The surface this binder covers on its target, a bacterial BglG family transcriptional antiterminator, is formed by several helices and a loop, with hydrophobic side chains bordered by charged ones. The binder is a helical miniprotein of 66 residues. Binding has not been measured: every structure and outcome here is a computed prediction.

Target sequence: MVKNKTGVSLPEDEAGFIALHIVNAELNEEMPNIINITKVMQEILSIVKYHFKIEFSEESLHYYRFVTHLKFFAQRLFNGTHMESQDDFLLDTVKEKYHRTYECTKKIQTYIEREYEHKLTSDELLYLTIHIERVVKQA

Starting binder: MDKVEKSVSLLDKNPDPRSERIAIIALVYQDFKKDASPEVLQKILSSLKKATKSEGEFKKFEKVLQ

Computed backbone of the complex, before any changes:
Amino acid sequence: MVKNKTGVSLPEDEAGFIALHIVNAELNEEMPNIINITKVMQEILSIVKYHFKIEFSEESLHYYRFVTHLKFFAQRLFNGTHMESQDDFLLDTVKEKYHRTYECTKKIQTYIEREYEHKLTSDELLYLTIHIERVVKQA
Amino acid sequence: MDKVEKSVSLLDKNPDPRSERIAIIALVYQDFKKDASPEVLQKILSSLKKATKSEGEFKKFEKVLQ
Repeated sequence: MVKNKTGVSLPEDEAGFIALHIVNAELNEEMPNIINITKVMQEILSIVKYHFKIEFSEESLHYYRFVTHLKFFAQRLFNGTHMESQDDFLLDTVKEKYHRTYECTKKIQTYIEREYEHKLTSDELLYLTIHIERVVKQA
Repeated sequence: MDKVEKSVSLLDKNPDPRSERIAIIALVYQDFKKDASPEVLQKILSSLKKATKSEGEFKKFEKVLQ
């Protein structure tokens, strides 16, 4: 970390990373997994931020719920315990309504497939799309 | 406002997969409620019914959504 006890101010990006790292320490995971979980969460938040050209309202219930979802999504990714999907067409219904948000979810899918060799299930895509829609609609 | 979201937030306190799915379906229903055809809404409610343990539990959530 870059915090310096000689009085140097902590940069905004480093403060955000430290906050996510503290929250993730509660996951009862070994340190390397906590760092990896935090990196995945930070990258996904960045993808959303730049896709919509927004700043998150960190006081928002929707933002908190989104971050909480990302934490457990990333935990499942690194523990190999992936979400099972129901075959009920919810994703097809939602992606038509929220096309722009679903495009953001597809960017996240591309990142995860490339970096971690995991193909997102339909429920994983659905949940990300719904959470992102709530966050960006309120921003 | 989002009274449905407040009601389902009690189910979101735990990462339990069933509770998470119910909450997601409820949010989908709320988003579609005013503009979707009755056929689409019925499909969403069917997904909710499949996710709940019993008719009683389904009716409880259905009442909140309406």

Each design makes one or more swaps in the parent, the best binder so far. Residues cited with numbers below 50 are the binder's, and those above 60 are the target's.

What does D12->N/E20->L do? In the starting binder, D12 of helix 1 forms a salt bridge with target R65, while E20 of helix 2 hydrogen-bonds to H69 and lies against Y127.

The pair is predicted to be harmful. The binder shifts, with N12 bonding to H69, R76 and Y127, and L20 meeting R76 and M83. Removing two acids near target arginines may be the cost, though neither swap is isolated.

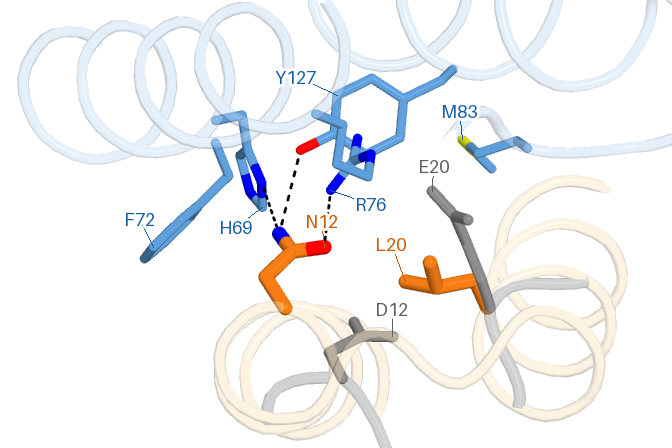
D12->N/E20->L near target H69, R76 and Y127, the old binder overlaid on the new pose, with old side chains gray, new ones orange and target residues blue. Throughout, dashed lines are the polar contacts of just the one model drawn; some don't hold up in repeat predictions, and the text doesn't count them.

How does I24->F fare, given that this helix 2 isoleucine nestles among target L126, Y127 and I130?

It is predicted to destabilize the complex greatly. F24 touches Y127 and H131, the binder moves, and two links to target D88 disappear. The ring is probably too bulky for this spot.

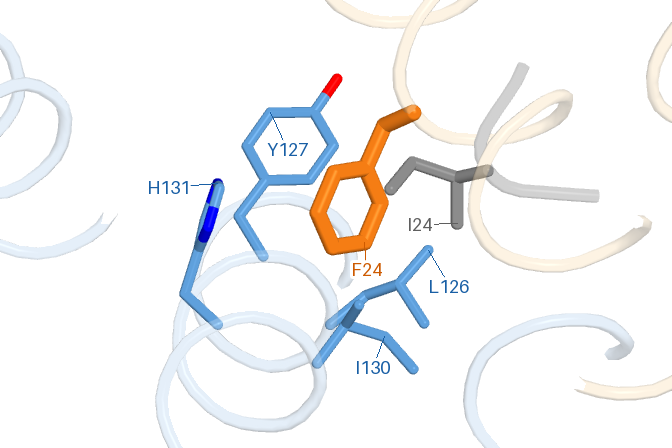
I24->F with target L126, Y127, I130 and H131.

What follows from R21->K, when the arginine in helix 2 touches target Q86 and pairs with both D88 and D123?

The swap is predicted to be harmless, but without a gain it is not kept. K21 retains the D123 salt bridge and leans on Y127, suggesting that the D88 bridge is dispensable.

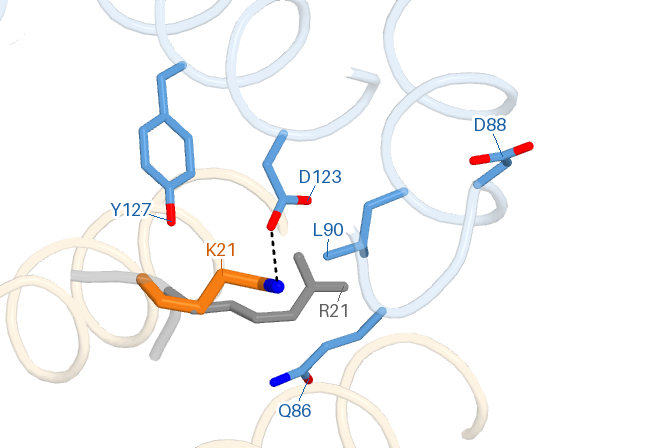
R21->K with target Q86, D88, D123 and Y127.

And I24->V, at the position facing target L126, Y127 and I130?

Predicted stability is about unchanged. Valine reaches all three, so a slightly smaller branched side chain seems sufficient.

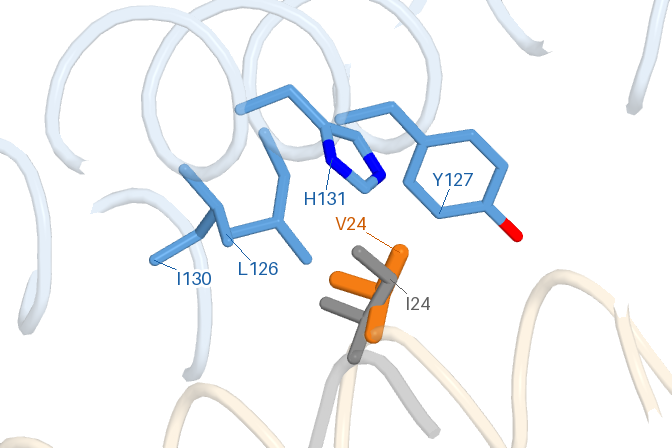
I24->V beside target L126, Y127 and I130.

What about R21->N/V40->N? R21 bridges to target D88 and D123, and V40 in helix 3 only grazes T93.

This design is predicted to be very harmful. The binder cannot be placed reliably, so no new contacts can be read. Losing the reach to D123 could matter, as could a polar residue disturbing the binder's own packing.

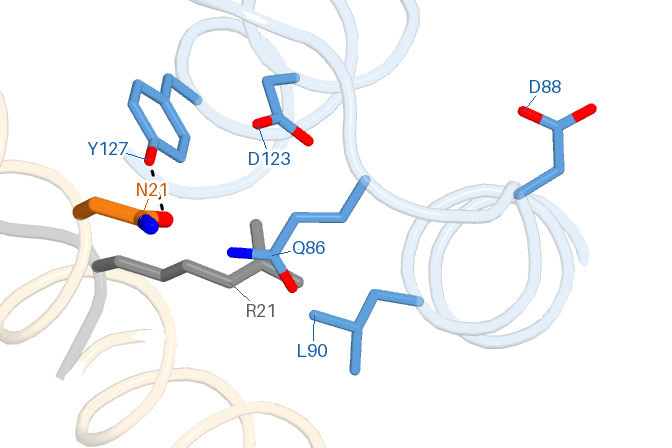
R21->N with target Q86, D88 and D123.

What happens with S47->H, where the serine in helix 3 hydrogen-bonds to target D88 and touches L90?

The swap is predicted to stabilize the complex, and this design becomes the parent. H47 bonds to D87 and rests against F89 and L90. Binder I44 also reaches L90, while R21 lets go of Q86 and D88. Histidine likely suits this edge by covering hydrophobic surface while still offering a hydrogen bond.

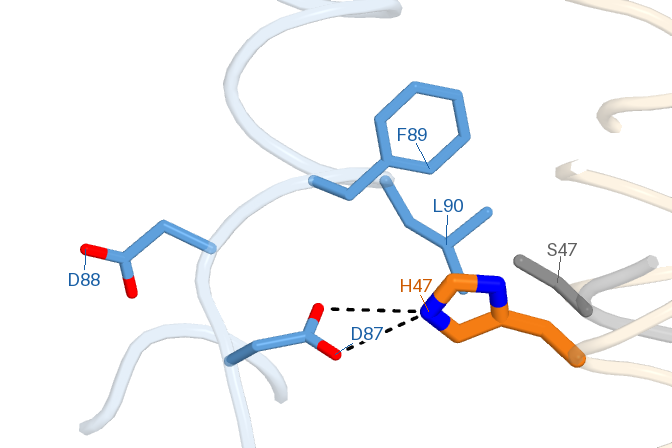
S47->H with target D87, D88, F89 and L90.

How does this parent take E20->Q/I24->V? Here E20 bonds to target H69 and pairs with R76, and I24 contacts L126, Y127 and I130.

The pair is predicted to be harmless, and the parent stays. Q20 lies against F72, and V24 keeps L126 and Y127. The new packing may offset the lost contacts.

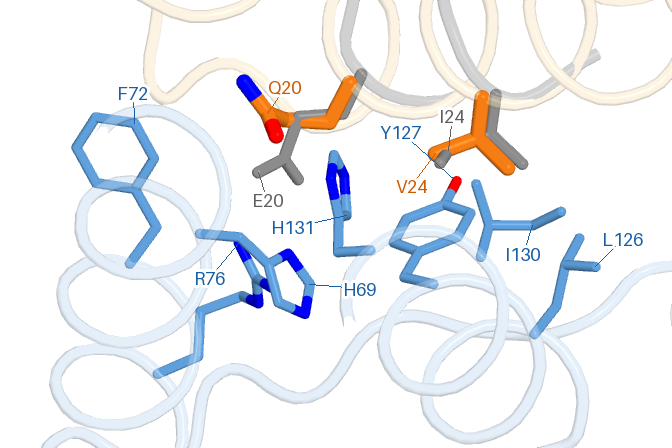
E20->Q/I24->V with target H69, F72, R76, L126 and Y127.

What comes of D35->W, replacing a helix 2 aspartate that pairs with target K97?

The predicted effect is harmful. W35 lies along K97, and binder D31 loses its contacts with Y98. A large neutral ring apparently compensates poorly for the salt bridge and may disturb its neighbor.

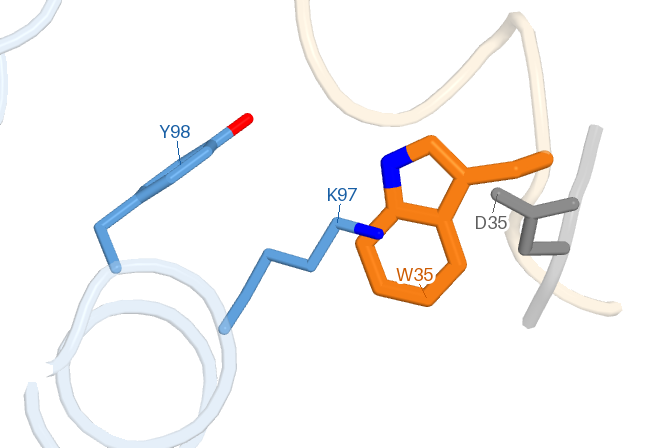
D35->W with target K97 and Y98.

Does D16->S/L27->Y make a difference? D16 sits in a loop with no lasting target contact, while L27 in helix 2 rests on I130 and R134.

Little change is predicted, and the parent is retained. Y27 keeps both partners and hydrogen-bonds to R65 and, through the backbone, R134. The extra bonds bring no evident gain.

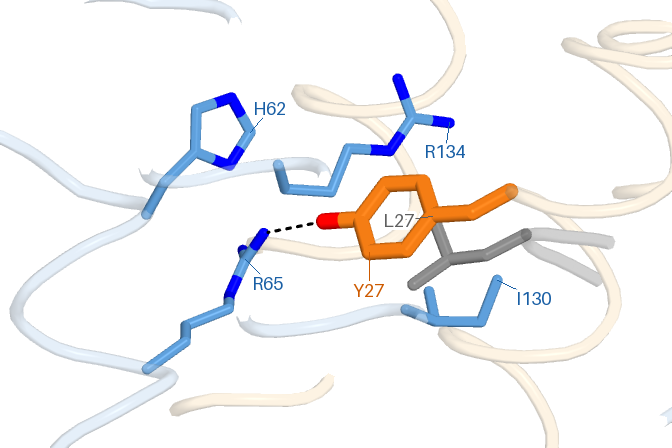
L27->Y with target R65, I130 and R134.

What does I24->V/K43->R do, with I24 against target L126, Y127 and I130, and K43 of helix 3 against F89?

Together the swaps are predicted to be harmless, and neither is adopted. V24 holds its partners and adds H131, and R43 still meets F89, probably because arginine, like lysine, has a hydrocarbon stem.

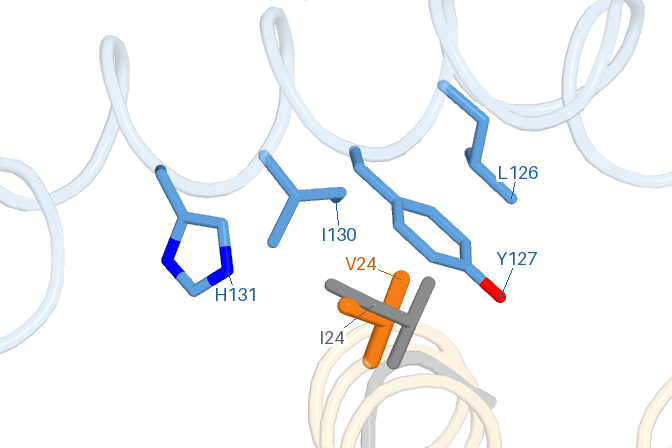
I24->V among target L126, Y127, I130 and H131.

How does E20->Q/L27->Y fare? The parent's E20 engages target H69 and R76, and its L27 touches I130 and R134.

The combination is predicted to be helpful, and both swaps join H47 in the new parent. Q20 hydrogen-bonds to H69 and Y127 and fits against F72 and Y127, while Y27 covers I130 and R134. A neutral amide may suit those aromatic surroundings, but each swap brings no gain in its earlier pairing, so neither earns the credit alone.

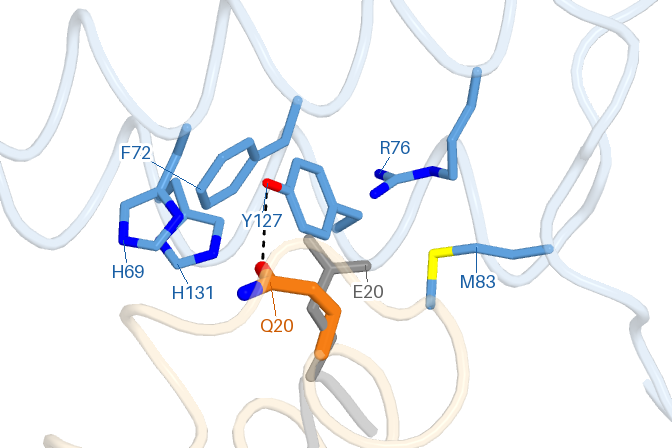
E20->Q with target H69, F72, R76 and Y127.

What is the effect of F32->H, where the helix 2 phenylalanine lies over target T93, V94 and K97?

It is predicted to be harmless and is not carried forward. H32 loses V94 but bonds to the backbone of T93, plausibly an even trade of packing for a polar contact.

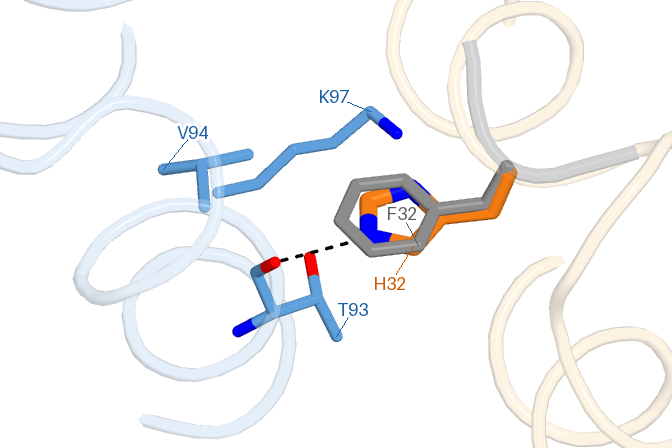
F32->H with target T93, V94 and K97.

And R21->Y/K43->R? R21 now touches target M83 and pairs with D123, and K43 leans on F89.

The complex is predicted to be about as stable, so the parent stands. Y21 hydrogen-bonds to D123 and touches L90, while R43 stays on F89. Engaging D123 seems not to require a positive charge.

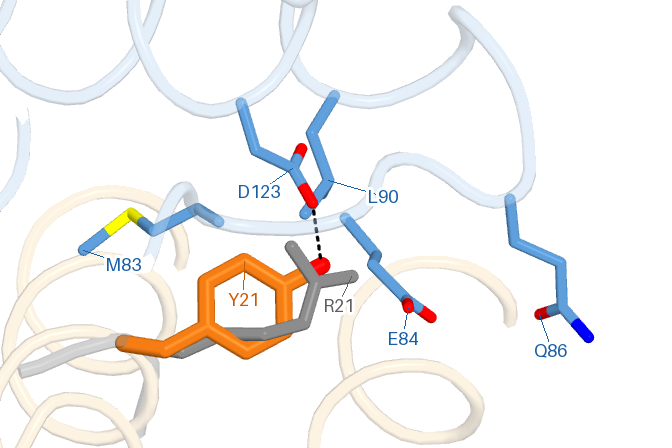
R21->Y with target M83, L90 and D123.

What does K13->G do, at a helix 1 position that only brushes target F72?

It is predicted to destabilize the complex. G13 scarcely reaches R65, and binder E5 and Q20 lose their respective bonds to R134 and Y127. Glycine may loosen the helix that helps position these contacts.

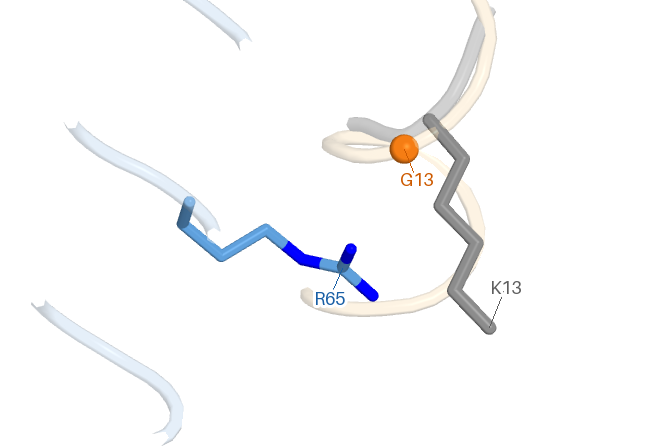
K13->G with target R65.

How does S9->D/R21->Y turn out? S9 in helix 1 has no consistent target partner, and R21 meets M83 and D123.

This pair is predicted to be harmful. Y21 again contacts L90 and D123, while D9 pairs with R65 and R134, and binder E5 loses R134. Since Y21 is tolerated alongside R43, suspicion falls on D9, which may compete with nearby binder acids.

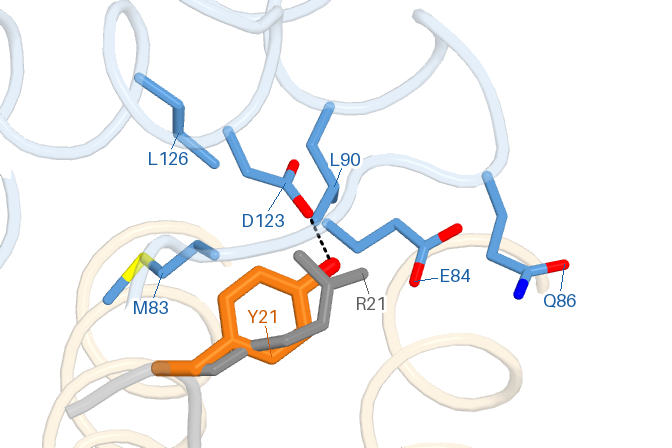
R21->Y near target M83, L90, D123 and L126.

What about S9->D/I24->V, which changes the same serine and the isoleucine now touching target L126, Y127, I130 and H131?

The design is predicted to destabilize the complex. D9 pairs with R65, V24 loses H131, and binder E5 and Q20 part from R134 and Y127 respectively. The added acid is again the likelier cause, despite its salt bridge.

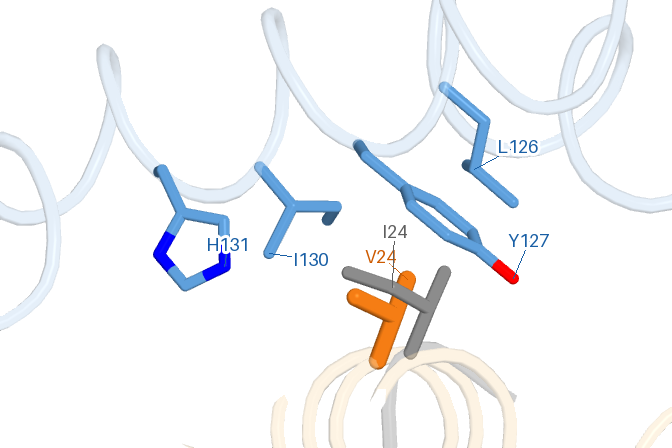
I24->V near target L126, Y127, I130 and H131.

What does I24->V do alone in this parent, facing those same target residues?

It is predicted to be harmless, and I24 stays. V24 preserves all the contacts, which supports D9 as the liability in the preceding pair.

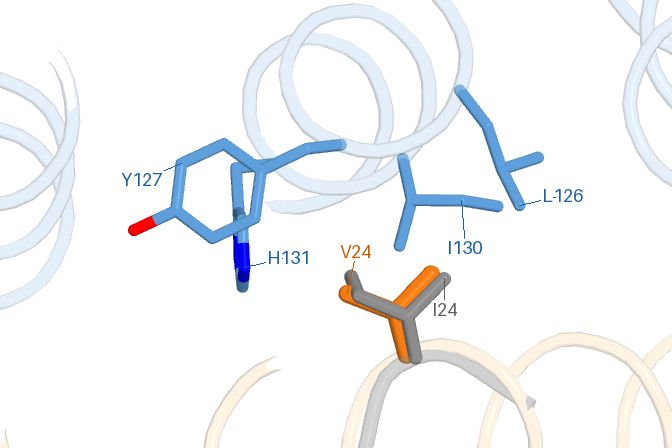
I24->V with target L126, Y127, I130 and H131.

The best design overall carries E20->Q/L27->Y/S47->H and is predicted to form a far more stable complex than the starting binder.

Final binder: MDKVEKSVSLLDKNPDPRSQRIAIIAYVYQDFKKDASPEVLQKILSHLKKATKSEGEFKKFEKVLQ

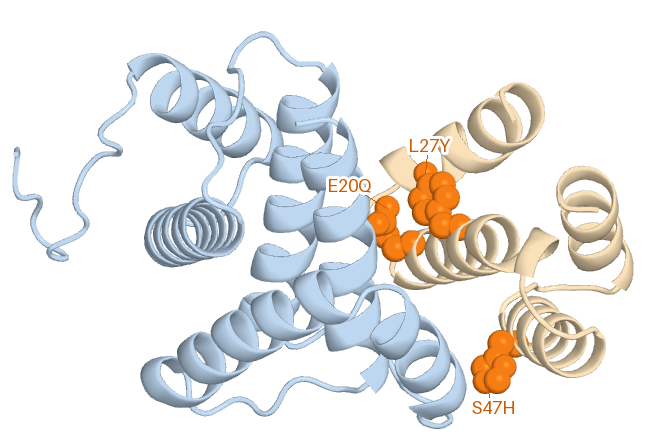
The whole final complex, with the target pale blue, the binder pale orange and the side chains changed from the start as orange spheres.

The predictions favor an interface carried by binder helix 2. Position 24 wants a compact branched hydrophobe, isoleucine or valine, against target L126, Y127 and I130. Binder I25, V28 and F32 extend the packing over L90 and V94, with histidine tolerated at 32. Glutamine at 20 and tyrosine at 27 are favored together, and position 21 accepts arginine, lysine or tyrosine, all able to reach target D123. On the flanks, histidine at 47 combines a bond to D87 with cover for F89 and L90, while binder E5 and D12 supply acids for R65.

The predictions disfavor phenylalanine at 24, tryptophan in place of the acid at 35, glycine at 13 and probably an extra acid at 9. D12->N/E20->L and R21->N/V40->N are disfavored as pairs, with the share of each swap unresolved.